# Changing a minibinder against an Immunity protein 63 domain-containing protein

Our target was an Immunity protein 63 domain-containing protein from Actinomycetota.

Target sequence: MRRTTPDPELDALERRAHAIGERIGAPRAAYPPFGTRLDAGYPNVDRRDGAWVWEVHERGRLLEHRTTRDEDEILYWIFVDVTRWMGQEWARGRPSYAPDTRVTWAGRILELLADLEPRWLERFLREEDSWLSTVRWPDGPPDPYGGSWARRVRRRLRGPRSPPG

Starting binder: MEERKRELWEEMKKKYREILERAAGKADPEGVEEMRELLKKPPSEVVVRKANLIGNSMYLDGLVEEEEYAELQKLVNEYLE

Folding the sequences together gives this model.
């Protein structure tokens, strides 16, 4: 318990995130806490000076700090984290892929992001390419326009697209 | 609501103690010490979430049975509702 001052905008963001995450069955433990800091190397979401805040602290040290006024941005950060947690949970108890154990949990992350929002999958693949490209995928590295999740993305995004910007 | 959350924390604490009795000697000593300190505290979102993180780490290390873990996740998720 520790919400000393109500913040209706933060509460509304939390409710929206939960509603979105129902698509993938995201349990409450998968979400970062809203308005509460764990100081355990895990993220928390807050609102400060009219901006959304994403912070990670560990033993009093600030490891990560991001802010945005764009709700789609904070939701992306939340769901990258949610799907990472869910992917790791999903991979537990399953046979690991011997050439590269990341395939099982990373592949699940990509599936979950595709189910939530194809634009988030495209972004994740682009922004995390430095490590995703090093994973020994059995069918080669993920391509937004190849493979099963890329096929789902292409179907949803039929036709030419303008560059992001 | 406070009464239900206290009941949930008591159930979680019982399960964490059983896990520690069985596996503390095999687990990361810093995690064990932190869990022991958390179990002394009244319930709060911070306490429950921190205990869950340690429990997840122990599960990843093979120190928690699948059924135990599933039951803990159910309790944690109910607490956070």
């Amino acid at each position: 318990m520790r919400r000393t001052t109500p913040d209706p905008e933060l509460d509304a963001l939390e409710r929206r995130a939960h509603a979105i995450g129902e698509r993938i069955g995201a349990p409450r433990a998968a979400y970062p806490p809203f308005g509460t800091r764990l100081d355990a190397g895990y993220p928390n979401v807050d609102r400060r000076d009219g901006a959304w805040v994403w912070e990670v602290h560990e033993r009093g040290r600030l490891l990560e700090h991001r802010t945005t006024r764009d709700e789609d941005e904070i939701l992306y950060w939340i769901f990258v984290d949610v799907t990472r947690w869910m992917g790791q949970e999903w991979a537990r108890g399953r046979p690991s892929y011997a050439p590269d154990t990341r395939v099982t949990w990373a592949g699940r992350i990509l599936e979950l992001l595709a189910d939530l929002e194809p634009r988030w999958l495209e972004r994740f693949l682009r922004e995390e390419d430095s490590w995703l490209s090093t994973v020994r995928w059995p069918d080669g590295p993920p391509d937004p326009y190849g493979g099963s999740w890329a096929r789902r993305v292409r179907r949803r995004l039929r036709g030419p697209r303008s560059p992001p910007g | 609501m406070e009464e239900r959350k206290r009941e949930l924390w008591e159930e979680m604490k019982k399960k964490y103690r059983e896990i520690l009795e069985r596996a503390a000697g095999k687990a990361d000593p810093e995690g064990v010490e932190e869990m022991r300190e958390l179990l002394k505290k009244p319930p709060s979102e911070v306490v429950v979430r921190k205990a869950n993180l340690i429990g997840n780490s122990m599960y990843l290390d093979g120190l928690v049975e699948e059924e135990e873990y599933a039951e803990l996740q159910k309790l944690v998720n109910e607490y956070l509702e």

Every structure and binding effect I describe was computed rather than measured, and could be mistaken.

## Y59W

The way I read it, Y59W in the binder was a large gain for predicted binding. On helix 3, both the old tyrosine and the new tryptophan rested against target Arg92. The difference appeared nearby, where binder Leu53 and Asn56 gained contact with target Trp85, so the larger ring may have settled the helix differently. This design became the reference, the best so far and the base for further changes.

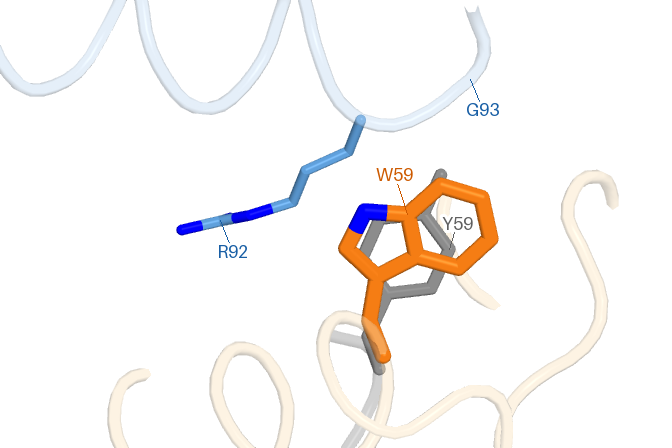
Y59W beside target Arg92 and Gly93, with the old side chain gray, the new one orange and target residues blue. These views use one predicted model apiece and draw its polar contacts as dashes; some don't hold up in repeat predictions, and the text doesn't count them.

## N52G+N56H+N77H

With N52G+N56H+N77H in place, the binder was predicted to fall far short of the reference. Binder Asn52 had only grazed the target, but Asn56 had hydrogen-bonded to target Arg92, and Asn77, on helix 4, to the backbone of target Arg28 and Ala29. No reliable complex emerged. Perhaps the histidines could not reproduce those bonds, or glycine loosened helix 3.

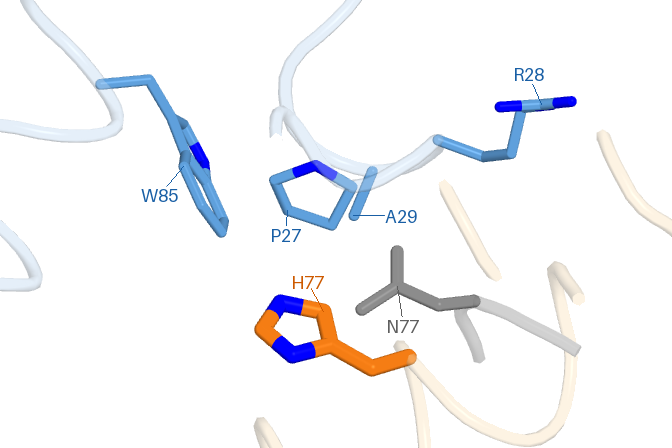
N77H among target Pro27, Arg28, Ala29 and Trp85.

## N52L+N56I+E81D

The predicted binding verdict on N52L+N56I+E81D: worsened. Binder Leu52 and Ile56 both lay against target Trp85, and binder Asp81 formed a salt bridge with target Arg28. However, position 56 lost its hydrogen bond to target Arg92, and binder Leu53 lost its hold on Trp85. I suspect those losses outweighed the new contacts.

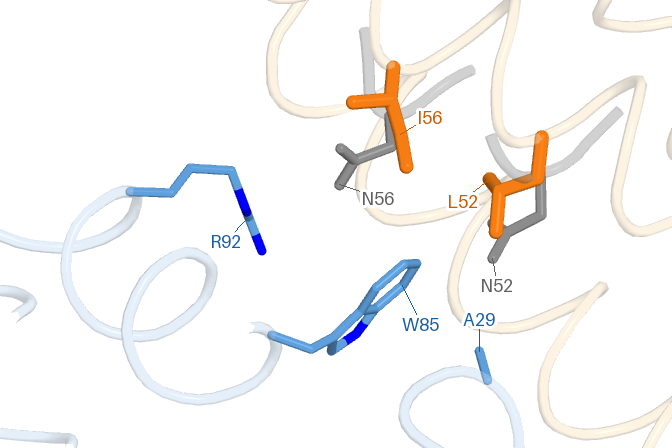
N56I and N52L near target Ala29, Trp85 and Arg92.

## R49E+Q73E+L80F

To my eye, R49E+Q73E+L80F was a large loss for modelled binding. Binder Arg49, on helix 3, had hydrogen-bonded to the backbone of target Tyr31 while lying against Pro33 and Leu38. Binder Leu80 had leaned on target Arg28 and Ala29, whereas Gln73 had made little contact. Glutamate lacks arginine's hydrogen-bond donors, but with three changes and no dependable pose, that was only one possible cause.

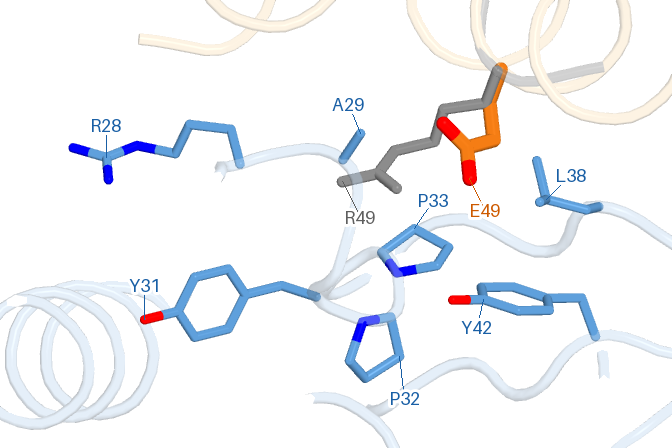
R49E laid onto the reference pose, near target Tyr31, Pro33 and Leu38.

## N77D

Carrying N77D alone, the binder underperformed the reference in the prediction. Binder Asp77 kept the backbone hydrogen bond to target Arg28 and picked up contact with Pro27, but lost the bond to Ala29. Asparagine can both donate and accept hydrogen bonds, while charged aspartate only accepts, which may have mattered in this setting.

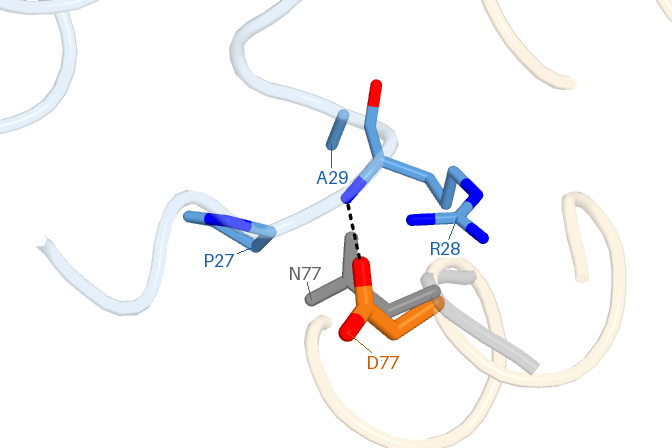
N77D beside target Pro27, Arg28 and Ala29.

## R49V+K50W+E81D

For R49V+K50W+E81D, the computed binding verdict was much worse. Binder Arg49 and Lys50 had both rested on target Leu38, and the new design could not be placed with confidence. Valine offered no side-chain hydrogen bond to target Tyr31, and tryptophan may have crowded the loop carrying Leu38.

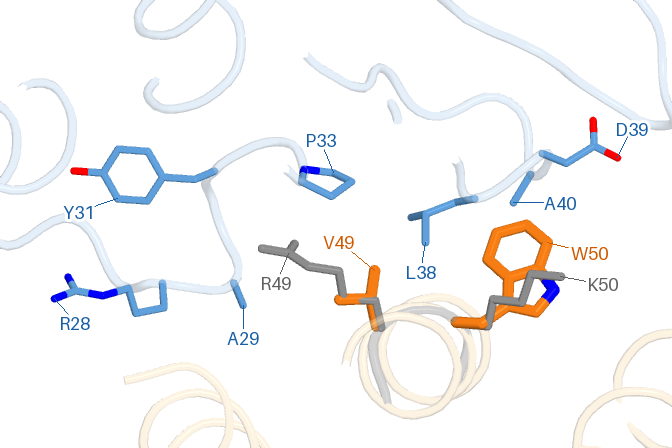
R49V and K50W laid onto the reference pose, near target Tyr31, Pro33 and Leu38.

## R49S

As I saw it, R49S was a large loss for predicted binding. This single change was enough to leave the binder without a convincing pose. Serine was presumably too short to reach the backbone of target Tyr31 or to cover Pro33 and Leu38, which pointed to binder Arg49 as an anchor.

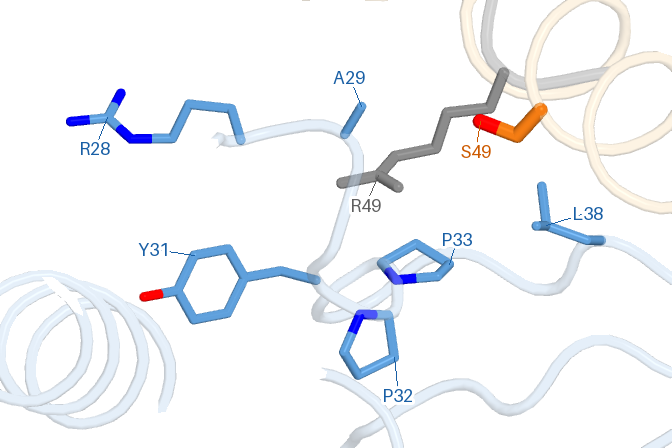
R49S facing target Tyr31, Pro32, Pro33 and Leu38.

## R49Q+L53I+N77S

With R49Q+L53I+N77S, the binder trailed far behind the reference in modelled binding, and its placement was uncertain. Glutamine kept some of binder Arg49's polarity, but lacked its reach and charge. Isoleucine reshaped the side chain that had met target Tyr42 and Trp85, and serine shortened the one bonded to the target backbone. Losing the arginine may have been enough.

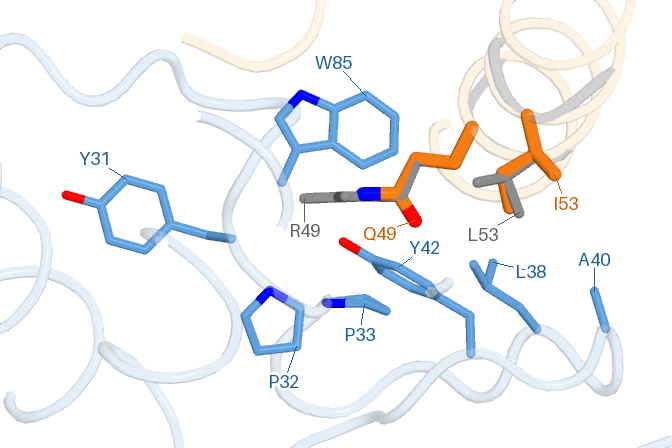
R49Q and L53I laid onto the reference pose, near target Tyr31, Leu38, Tyr42 and Trp85.

## N52F+N56E+N77L

The verdict on predicted binding for N52F+N56E+N77L: sharply worsened. Leucine could not make binder Asn77's side-chain hydrogen bonds, and phenylalanine added bulk near target Ala29 and Trp85. You might have expected binder Glu56 to pair with target Arg92, but there was no trustworthy structure in which to check.

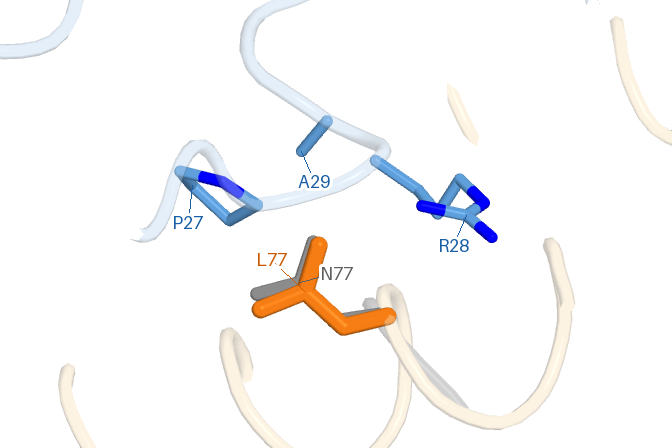
N77L laid onto the reference pose, beside target Pro27, Arg28 and Ala29.

## E45I+Y69R

I took E45I+Y69R as a heavy loss for computed binding. Binder Glu45 had only brushed target Pro33 and Thr36, while Tyr69, on helix 4, had hydrogen-bonded to target Glu89. Arginine looked like a natural partner for that glutamate, yet no credible complex formed. Tyrosine's shape may have mattered more than charge, though its change was not tested alone.

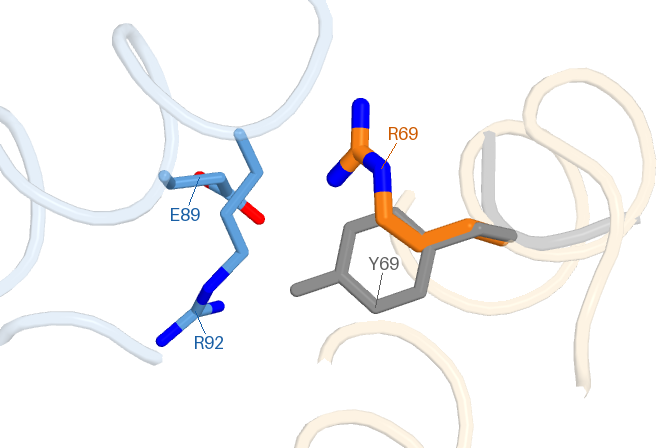
Y69R laid onto the reference pose, near target Glu89 and Arg92.

## V46F+L53H+V76Y

Once V46F+L53H+V76Y was in place, the binder was predicted to do far worse than the reference. Binder Val46 had sat against target Leu38, and Val76 had skimmed target Ala29, so large rings there may have lacked room. Histidine also put a polar group where binder Leu53 had met two aromatic rings. The pose was too uncertain to separate these ideas.

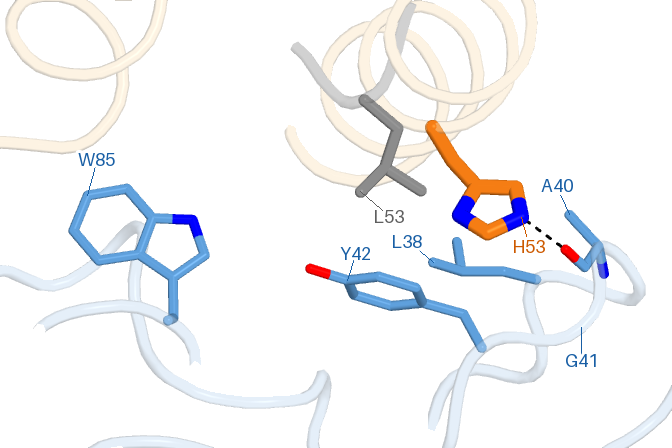
L53H among target Leu38, Tyr42 and Trp85.

## E81S

The predicted binding verdict on E81S: steady. At the binder's very end, glutamate and serine alike made only glancing contact with target Arg28, so there was probably little to lose. The reference stayed as it was, carrying only Y59W.

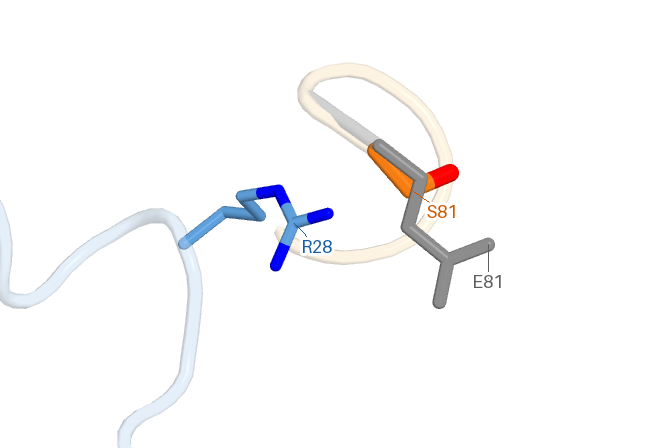
E81S next to target Arg28.

## R49I+L53Y+Y69E

In my reading, R49I+L53Y+Y69E was a major loss for expected binding, with no reliable pose to inspect. Isoleucine removed the group that had bonded to target Tyr31, tyrosine demanded more room beside target Tyr42 and Trp85, and glutamate brought a like charge toward target Glu89. Any of these could have contributed.

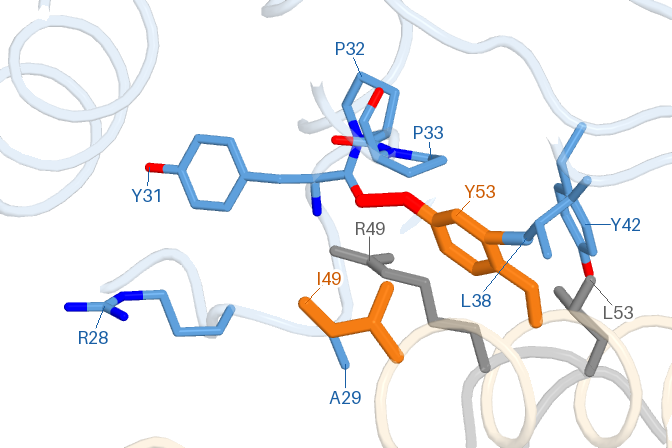
L53Y and R49I near target Tyr31, Pro33, Leu38 and Tyr42.

## N52M+N56Y+E81W

Bearing N52M+N56Y+E81W, the binder greatly underperformed the reference in the prediction and found no well-defined position. All three side chains grew, two of them near target Trp85. Crowding there, or disruption of binder Asn56's hydrogen bond to target Arg92, seemed plausible.

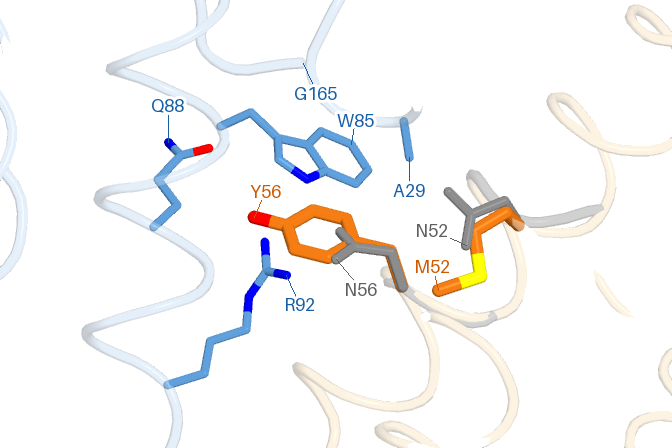
N56Y and N52M laid onto the reference pose, near target Trp85, Gln88 and Arg92.

## V46L+Q73K+L80D

For V46L+Q73K+L80D, the modelled binding verdict was far worse. Aspartate replaced binder Leu80's hydrophobic surface against target Arg28 and Ala29, while leucine added bulk by target Leu38. Binder Lys73 might have reached target Glu89, but without a dependable complex I could not assign a cause.

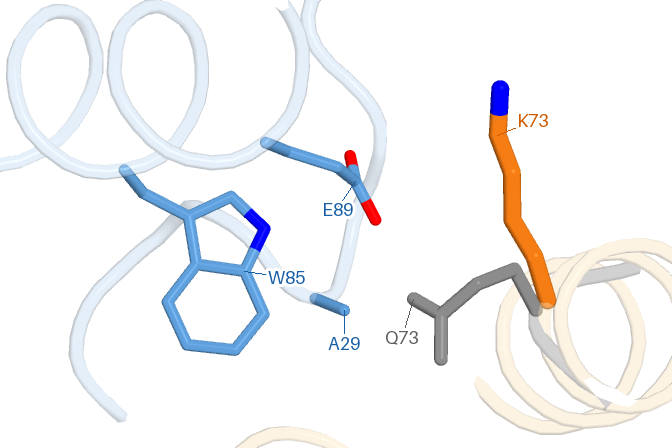
Q73K laid onto the reference pose, near target Ala29, Trp85 and Glu89.

## N56R+D61A+N77D

The way I saw it, N56R+D61A+N77D was a gain for predicted binding. Binder Arg56 gave up asparagine's bond to target Arg92, but lay along Trp85 and Glu89, hydrogen-bonded to Gln88 and the Trp85 backbone, and formed a salt bridge with Glu89. Binder position 61 had no lasting target contact before or after. Binder Asp77 touched target Pro27 and this time kept the backbone bonds to both Arg28 and Ala29.

Since N77D alone had been unfavorable, I suspect the long, positive arginine drove the gain, although no design isolated it. All three changes entered the new reference.

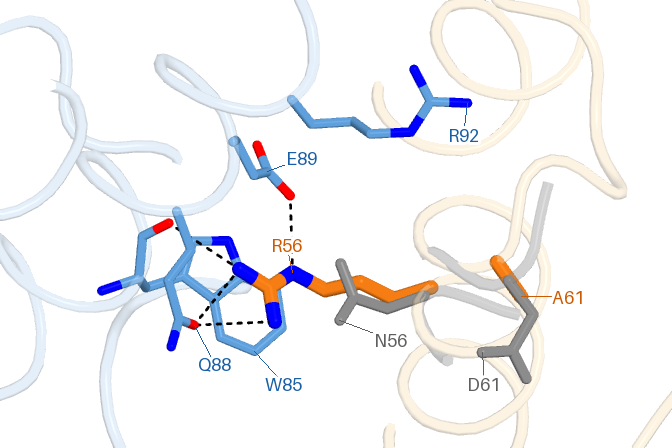
N56R and D61A with target Trp85, Gln88, Glu89 and Arg92.

## K13R+W59Y

With K13R+W59Y in place, the binder was predicted to outperform the reference, and it took over that role. Binder position 13, on helix 1, made no steady target contact with either side chain. The restored Tyr59 still rested on target Arg92 and bonded to it through the binder backbone, but lacked tryptophan's contact with target Glu89.

These contacts did not explain the gain. Tryptophan's earlier advantage may have depended on having asparagine at position 56, or K13R may have helped indirectly.

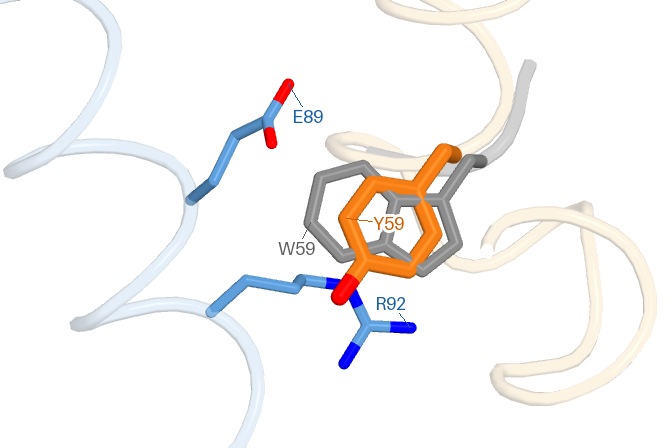
W59Y beside target Glu89 and Arg92.

## E45D+K50S+Y69D

The computed binding verdict on E45D+K50S+Y69D: greatly worsened. Binder Glu45 had been peripheral, but Lys50 had hydrogen-bonded to the backbone of target Leu38, and Tyr69 had both touched and bonded to target Glu89. No convincing arrangement remained. Serine was probably too short, and binder Asp69 may have repelled Glu89. These changes were not kept.

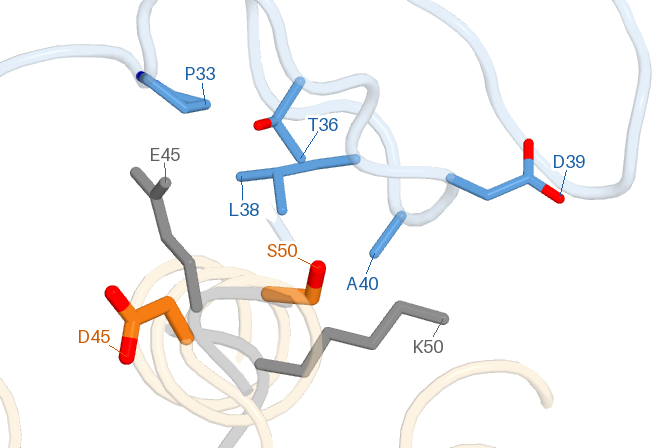
K50S and E45D near target Pro33, Thr36 and Leu38.

## The resulting binder: K13R+N56R+D61A+N77D

The best design overall carried K13R+N56R+D61A+N77D, with position 59 back at tyrosine. Its predicted binding was far better than that of the starting binder, and its interface was modelled with confidence.

Final sequence: MEERKRELWEEMRKKYREILERAAGKADPEGVEEMRELLKKPPSEVVVRKANLIGRSMYLAGLVEEEEYAELQKLVDEYLE

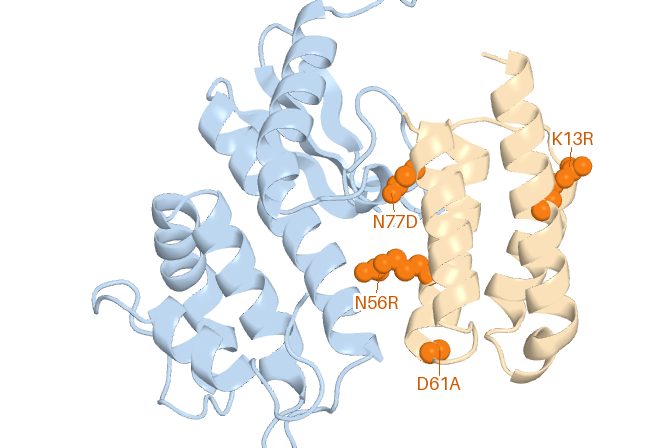
The whole final complex, with the target pale blue, the binder pale orange and side chains that differ from the start as orange spheres.

So what did this target want? On binder helix 3, the predictions favored arginine at 49, reaching the backbone of target Tyr31, and arginine at 56, spanning target Trp85, Gln88 and Glu89. Around them, binder Val46 and Lys50 held target Leu38, and a hydrophobic Leu53 met target Tyr42 and Trp85. An aromatic ring at binder position 59 joined Leu60 against target Arg92.

On helix 4, the predictions favored Tyr69 facing target Glu89, and Leu80 against target Arg28 and Ala29. Binder position 77 suited a short polar side chain bonding to that same stretch of backbone: asparagine, or aspartate when accompanied by N56R+D61A. Binder Glu30 and Glu81 added salt bridges to target Arg59 and Arg28, respectively, although position 81 had earlier tolerated serine.

Above all, the predictions argued against replacing binder Arg49. More tentatively, because those changes came in groups, they argued against charged residues at 69, bulky rings at 46, 50 or 53, and giving up the leucine at 80.